# Interface edits in a minibinder against DnaJ homolog subfamily B member 9

Target, DnaJ homolog subfamily B member 9: MGKDYYKILGIPSGANEDEIKKAYRKMALKYHPDKNKEPNAEEKFKEIAEAYDVLSDPKKRGLYDQYGEEGLKSGGGSSGGSSGSFHYTFHGDPHATFAGLG

Starting 76-residue minibinder: SEIEEDFRELRIAIFYARRSRGKREIALILANAAAFAIFDILKHLRRSGRPSLRHMREVRALKNELARIVREVLSQ

The two are predicted to dock like this:
């Protein structure tokens, strides 16, 4: 089994959208590499972003809940092996995400 | 209080996002955390019958600062 995104965010698997957002916020501040000097703080920080990217998108979350991390890769059936393709984007269009911020 | 904790987290997220402008991925992760705090603060203020003028001014200023940081980072 690959990464446990719920454990990475410290939330139960039944968490709603607001709980996921609040967990993301708290974990991002906790593990920021400039504040947190532990080894691998930056890697943990990026894992938090990956977890949010998956759990905040209903389609990705559904695939993850059913098939684990393997379900997030089209046709690529290795059991949780490859996670090297992390691309953090704001969930959805960055224009839409920050448009109300001005 | 919950709103004061949201403001504290917002200030911290913006502070580190600004310091991380040279590291696009890190800056955007922190900007997203700041955006979530802003959304919760604004939700609280909109539900209040008489929202604090200090809170309204501060969240507007921090929102504008966050927008500047995001615009800069996305232009890199």
């Amino acid at each position: 089994m690959g990464k446990d995104y719920y454990k990475i965010l410290g939330i139960p698997s039944g968490a709603n959208e607001d709980e996921i957002k609040k967990a993301y916020r708290k974990m991002a501040l906790k593990y920021h590499p400039d504040k947190n000097k532990e080894p691998n703080a930056e890697e943990k920080f990026k894992e938090i972003a990956e977890a949010y990217d998956v759990l905040s998108d209903p389609k990705k979350r559904g695939l993850y809940d059913q098939y684990g991390e393997e379900g997030l890769k089209s046709g690529g059936g290795s059991s949780g092996g490859s996670s090297g393709s992390f691309h953090y984007t704001f969930h959805g269009d960055p224009h839409a995400t920050f448009a109300g911020l001005g | 209080s919950e709103i004061e904790e949201d403001f504290r987290e917002l200030r911290i997220a913006i502070f580190y996002a600004r310091r991380s402008r040279g590291k696009r991925e890190i800056a955007l992760i922190l900007a997203n955390a700041a955006a979530f705090a802003i959304f919760d603060i604004l939700k609280h203020l909109r539900r209040s019958g008489r929202p604090s003028l200090r809170h309204m001014r501060e969240v507007r200023a921090l929102k504008n600062e966050l927008a500047r940081i995001v615009r800069e980072v996305l232009s890199q």

The binder has three helices. Helix 1 runs along a largely charged stretch of the target, from K22 and R25 to the H32–K35 loop. Helix 2 lies across target Y24, F45, Y52, Y88 and F90, and helix 3 reaches target L101. All structures and outcomes here are computed predictions, not laboratory measurements.

Each mutant is compared with the baseline, the best design up to that point. Edits are always in the binder, and target residues are identified as such.

## 1. A37Q and R71Y

A37Q and R71Y, placed in the starting design, shift predicted binding unfavorably. In the baseline, A37 on helix 2 rests against target R25, while R71 on helix 3 has no consistent partner. The mutant cannot be placed reliably on the target, so its contacts offer no explanation. Neither edit is kept.

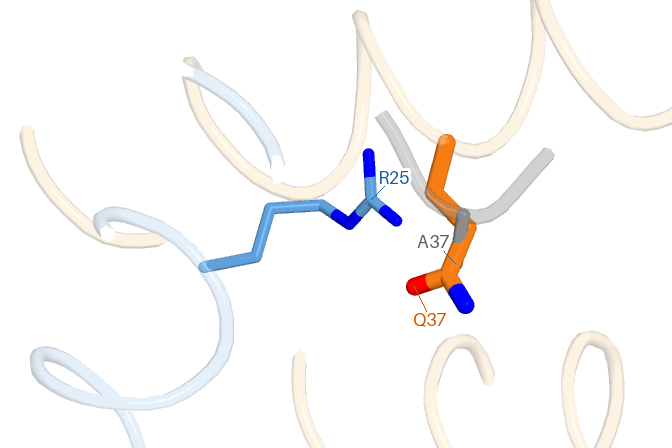
A37Q beside target R25, with the old side chain in gray, the new one in orange and the target in blue. Here and below, any dashes link polar atoms that lie close in one sampled model; the discussion ignores those that don't recur across predictions.

## 2. N32R

In the N32R mutant, predicted recognition of the target is far better. N32, midway along helix 2, touches target Y24 and F90. Arginine retains both, hydrogen-bonds to target Y24, lies against target Y52 and forms a salt bridge with target D53. Its length probably lets it cross the aromatic surface and deliver a positive charge to the acid beyond. This mutant becomes the baseline.

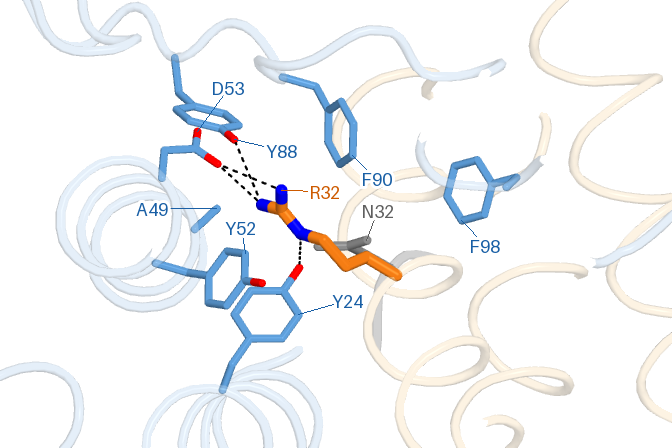
N32R among target Y24, Y52, D53 and F90.

## 3. K43R

With K43R, predicted binding is essentially unaffected. Lysine and arginine at this helix 2 position both form a salt bridge with target D18, so either positive group appears adequate. The baseline keeps K43.

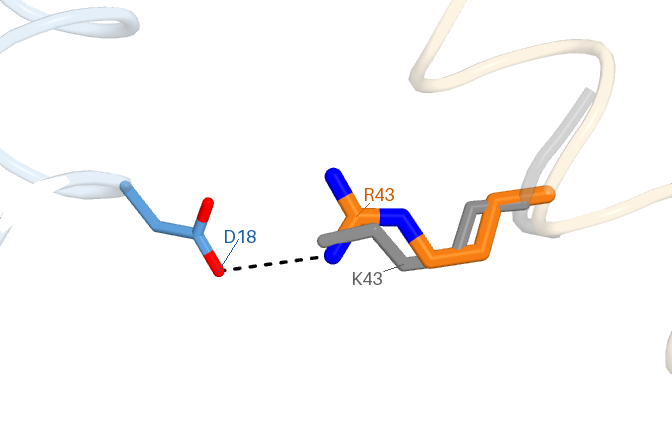
K43R beside target D18.

## 4. A67M

A67M, placed in the baseline, leaves predicted binding about where it was. A67 on helix 3 contacts target L101, and methionine also reaches target F98. Binder R32 and F39 pick up target T97 and G100, respectively, while binder L66 loses target L101. The added packing brings no clear benefit, and A67 stays.

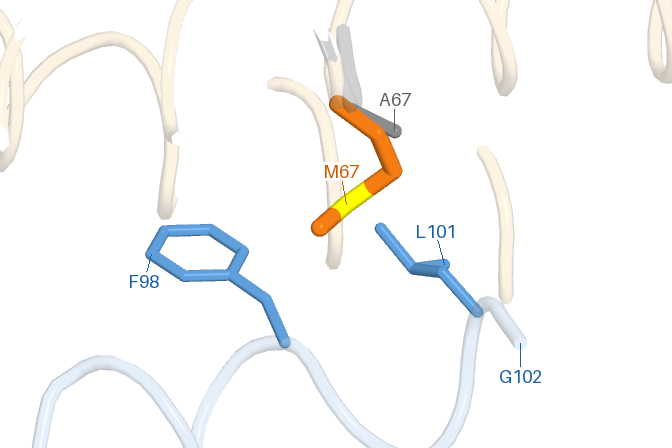
A67M with target F98, L101 and G102.

## 5. E25L

In the E25L mutant, modelled recognition is intact. E25 on helix 2 lies against target T89 and F90 and hydrogen-bonds to the latter's backbone. Leucine instead meets target K46 and Y88. Binder I29 loses target Y88, and binder R32 loses its hydrogen bond to target Y24. The two arrangements seem comparable, and the edit is not kept.

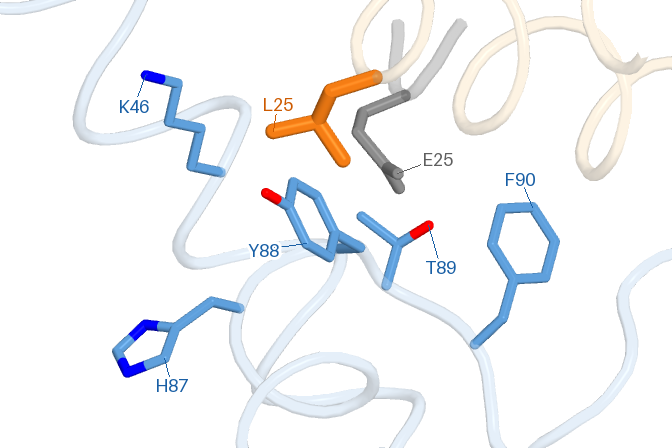
E25L near target K46, Y88, T89 and F90.

## 6. E9R, Y16R and K63R

With E9R, Y16R and K63R, predicted binding suffers greatly. On helix 1, R9 still touches target L29 but loses the salt bridge to target R25. R16 keeps target H32 and bonds to the target L29 backbone, but gives up the tyrosine's packing against target D34 and K35. On helix 3, R63 loses hydrogen bonds to the backbone of target G100 and L101. Added positive charge facing a basic surface is a plausible cause, although no edit is isolated. All are discarded.

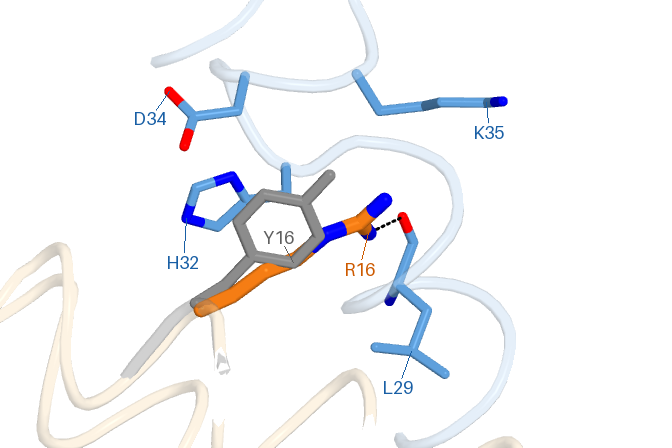
Y16R with target L29, H32, D34 and K35.

## 7. I26Y and A35W

I26Y and A35W, introduced into the baseline, shift predicted binding favorably. Where I26 touches only target F45, tyrosine also covers target P33, E42 and K46 and hydrogen-bonds to that glutamate. Where A35 touches only target F98, tryptophan adds target G100 and L101 and bonds to the target T97 backbone.

Both helix 2 rings appear to fill available space while placing a polar group usefully, though their shares cannot be separated. Salt bridges from binder R19 and K43 to target D34 and D18, respectively, are lost. Both edits enter the baseline.

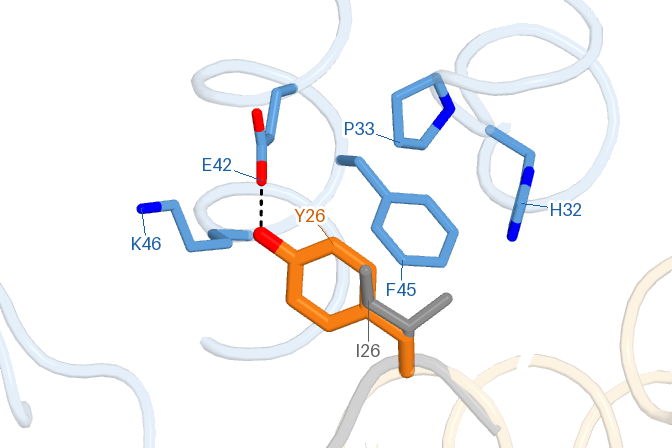
I26Y among target P33, E42, F45 and K46.

## 8. E9D

In the E9D mutant, predicted recognition is about the same. The shorter acid preserves the salt bridges to target R25 and K26 and the contact with target L29, while binder E5 gains a bridge to target K26. Side-chain length seems flexible here when the charge is retained. E9 stays.

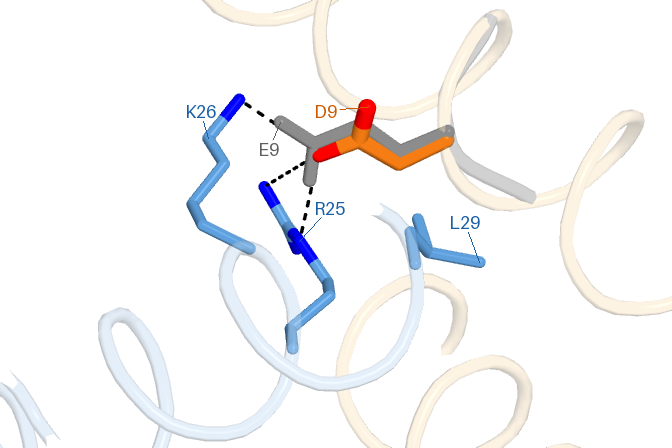
E9D facing target R25, K26 and L29.

## 9. I12E, S20D and L42R

With I12E, S20D and L42R, predicted binding improves. On helix 1, E12 keeps the isoleucine's contacts with target L29 and K35 and adds a salt bridge to that lysine. D20 hydrogen-bonds to target H32 as serine does, although it sits near the like charge of target D34. Position 42 on helix 2 has no stable target contact before or after. The salt bridges from binder R19 and K43 return. Better charge matching may explain the gain, but no single edit can be credited. All three are carried forward.

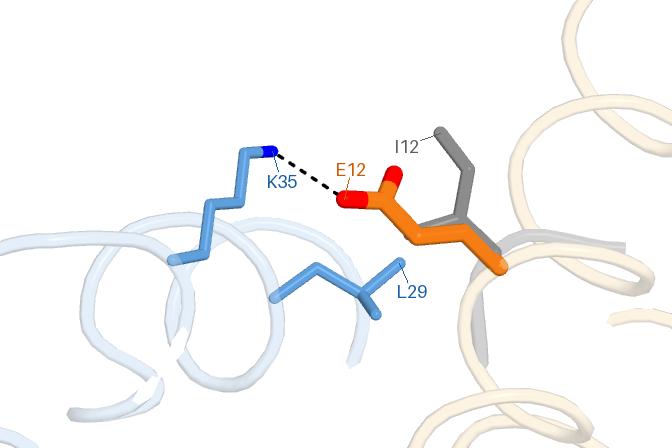
I12E beside target L29 and K35.

## 10. I29D and K63V

Placing I29D and K63V in the baseline shifts predicted binding sharply for the worse. I29 on helix 2 nestles among target Y24, F45, A49 and Y88. Aspartate hydrogen-bonds to both tyrosines but loses target A49, and those bonds probably fail to repay the cost of burying a charge. V63 may also contribute, since it loses the lysine's bond to the target L101 backbone and only grazes that residue. Neither is kept.

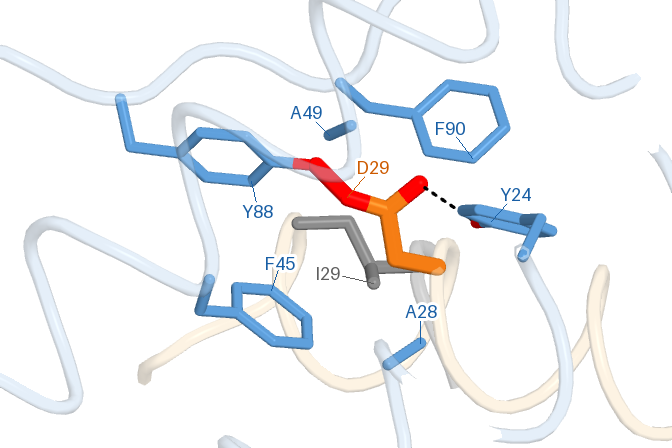
I29D among target Y24, F45, A49, Y88 and F90.

## 11. D20A and A67M

In the mutant carrying D20A and A67M, predicted recognition is poorer. A20 removes the like-charge pairing with target D34, but also the hydrogen bond to target H32. M67 trades target L101 for target F98. Binder R19 loses its salt bridge, and binder E25 loses target F90. The neutral result of mutant 4 points toward D20A, but that baseline lacked W35, which contacts the same patch as position 67. The cause remains open, and both edits are dropped.

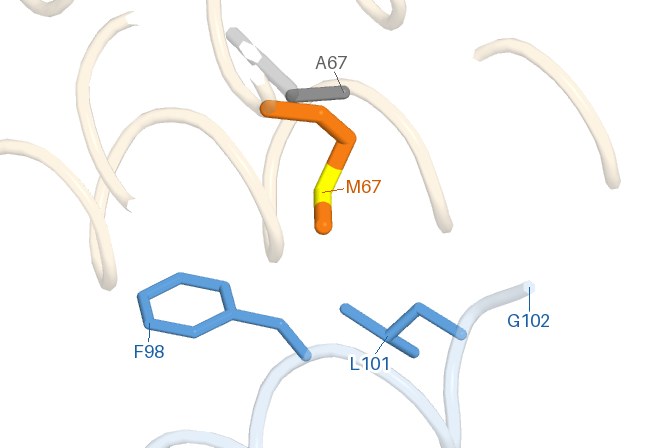
A67M near target F98, L101 and G102.

## 12. Y16W and Y26F

With Y16W and Y26F, modelled binding is largely unaffected. W16 covers target H32, D34 and K35 as tyrosine does. F26 retains target P33, E42, F45 and K46 but cannot hydrogen-bond to the glutamate. Ring packing therefore seems more important than the hydroxyl at either position. The baseline keeps both tyrosines.

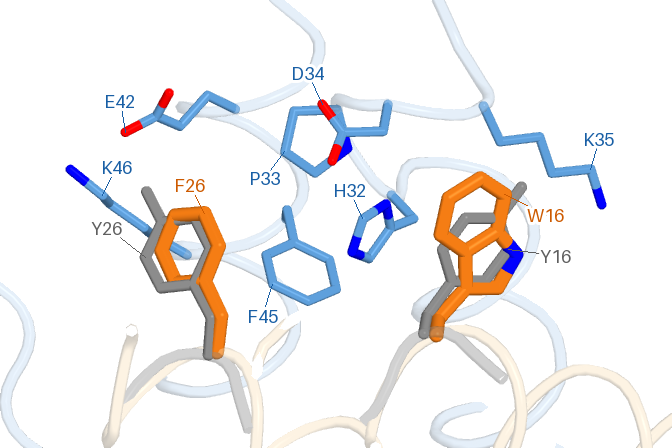
Y16W and Y26F with the target H32–K35 loop and target E42, F45 and K46.

## 13. E25Q

E25Q, set into the baseline, leaves predicted binding much as it was. Glutamine reproduces the contacts with target T89 and F90, including the backbone hydrogen bond. Together with E25L, this suggests that position 25 needs no charge. E25 is retained.

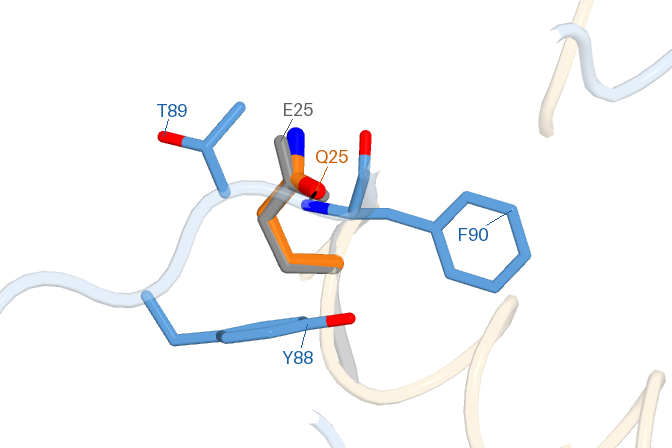
E25Q beside target Y88, T89 and F90.

## 14. A33M

In the A33M mutant, predicted recognition is far poorer. A33 on helix 2 sits against target R25, and methionine extends to target L29 as well. However, binder A37 loses target R25, binder K43 loses its bridge to target D18, and binder R71 loses its bond to the target G102 backbone. The larger side chain probably wedges apart closely fitted surfaces. A33 stays.

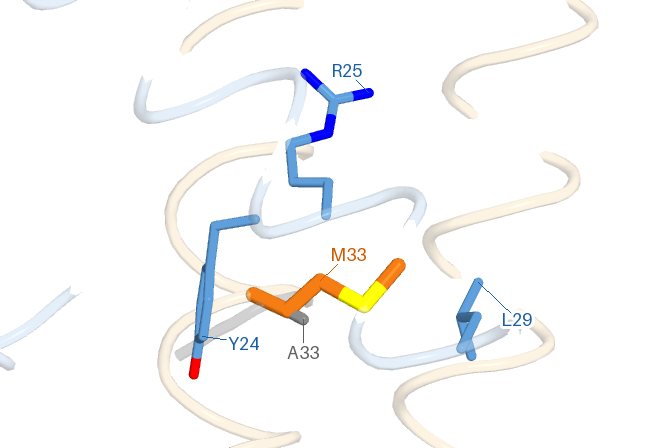
A33M facing target Y24, R25 and L29.

## 15. E9M and L66I

With E9M and L66I, predicted binding suffers. M9 touches target K26 and L29 but cannot replace the glutamate's salt bridges to target R25 and K26. I66 on helix 3 contacts target L101 as leucine does, although binder V70 loses that residue and binder W35 loses its bond to target T97. Removing the acid is a likely cause, consistent with mutants 6 and 8, but L66I may contribute. Neither is kept.

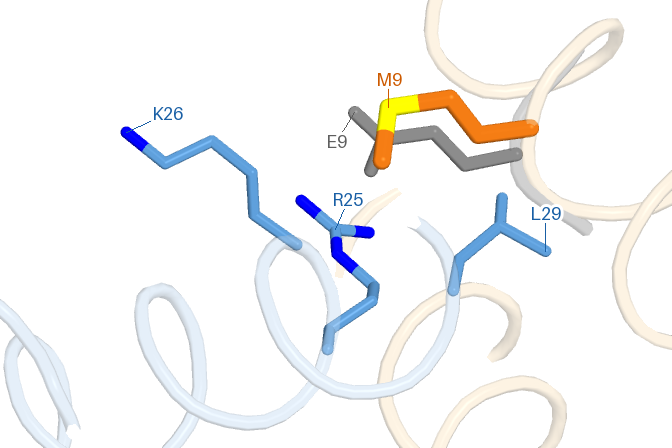
E9M with target R25, K26 and L29.

## 16. A13Y, F36Y and A67L

A13Y, F36Y and A67L, placed in the baseline, cause a large unfavorable shift in predicted binding. A13 on helix 1 only brushes target L29, whereas tyrosine presses against it and hydrogen-bonds to target R25. Y36 on helix 2 keeps target K21, Y24 and Y52, adding contact with target R25 and a hydrogen bond to target Y52. L67 still touches target L101.

Meanwhile, binder E9 loses its bridge to target K26, and binder E12 loses packing against target K35. Crowding around target R25 may outweigh the new bonds, but the edits are not separated. All are discarded.

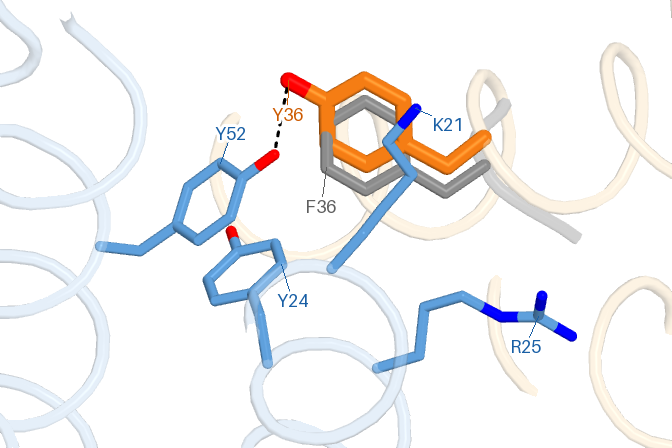
F36Y among target K21, Y24, R25 and Y52.

## 17. E9D, D40L and K63E

In the mutant combining E9D, D40L and K63E, modelled recognition is poorer. D9 maintains its salt bridges, as in the neutral mutant 8. L40 on helix 2 forfeits the aspartate's bridge to target R25 and scarcely reaches it. E63 stays against target L101 but no longer bonds to its backbone. These latter two edits are the likelier causes, and the baseline is unchanged.

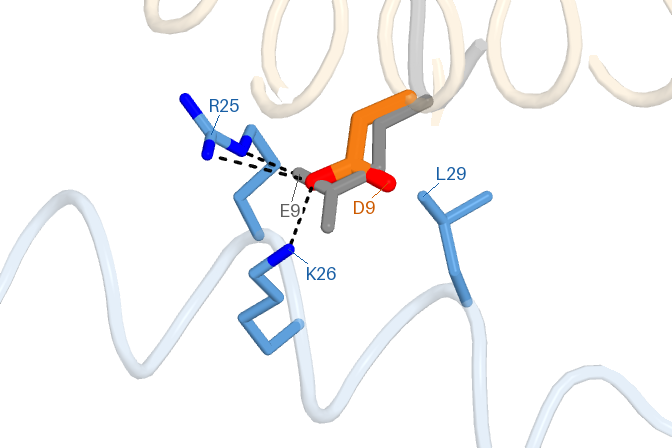
E9D near target R25, K26 and L29.

## 18. E12Q

With E12Q, predicted binding is about the same. Glutamine keeps target L29 and replaces the salt bridge to target K35 with a hydrogen bond. A neutral polar partner appears sufficient, which cautions against attributing the gain in mutant 9 to this charge. E12 stays.

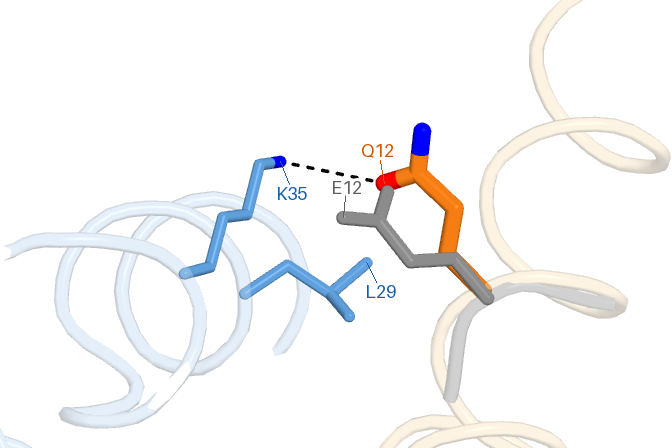
E12Q beside target L29 and K35.

## 19. A31M, R32I and A67S

A31M, R32I and A67S, introduced together, shift predicted binding unfavorably. M31 on helix 2 contacts target F98 as alanine does, while S67 loses target L101. I32 touches target Y24 and F98, but lacks the arginine's bridge to target D53, its hydrogen bond to target Y24 and its packing against target Y52, F90 and T97. Mutant 2 makes R32I the leading suspect, though it is not isolated here. None is kept.

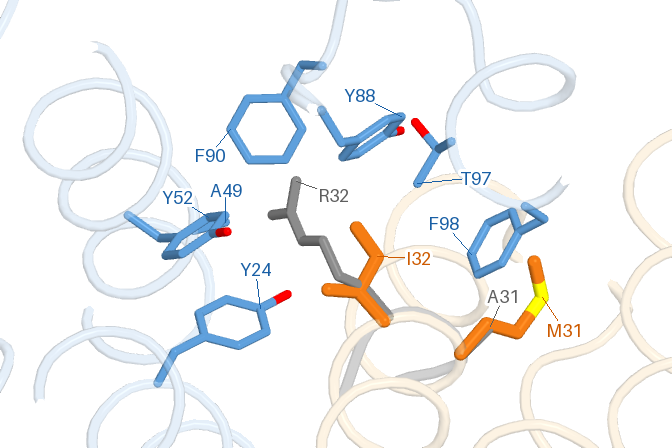
R32I and A31M among target Y24, Y52, F90, T97 and F98.

## The resulting design

The best design overall is mutant 9, which carries I12E, S20D, I26Y, N32R, A35W and L42R. Its predicted binding is far better than that of the start, and its interface is modelled with confidence.

Final sequence: SEIEEDFRELREAIFYARRDRGKREYALILARAAWFAIFDIRKHLRRSGRPSLRHMREVRALKNELARIVREVLSQ

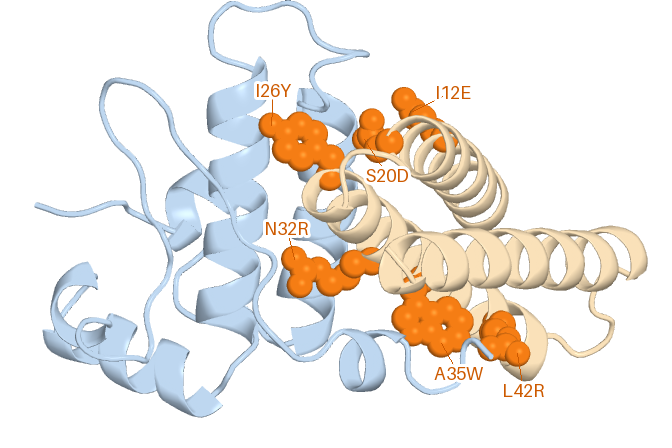
The whole final complex, with the target in pale blue, the binder in pale orange and side chains that differ from the start as orange spheres.

## What the target wants from a binder

The predictions favor a central helix that covers the target's aromatic surface. The clearest preference is arginine at binder position 32, reaching past target Y24 and Y52 to target D53. Around it, the favored designs have hydrophobic I29 and F36, an aromatic ring at 26 against target F45, and tryptophan at 35 against target F98 and L101. The benefit of the last two is seen only as a pair.

Along the target's basic face, the predictions favor acids at binder positions 9 and 40 opposite target R25. The target H32–K35 loop is matched by a polar residue at binder position 12, an aromatic at 16 and probably a hydrogen-bonding side chain at 20. Position 25 accepts charged, polar and nonpolar residues.

The predictions disfavor bulk at binder position 33, where alanine fits closely. Combined edits also suggest avoiding larger residues at 13 and 37, a buried charge at 29, added positive charge on the contact face of helix 1, and replacement of K63. Additional contacts appear useful only where the target has room for them.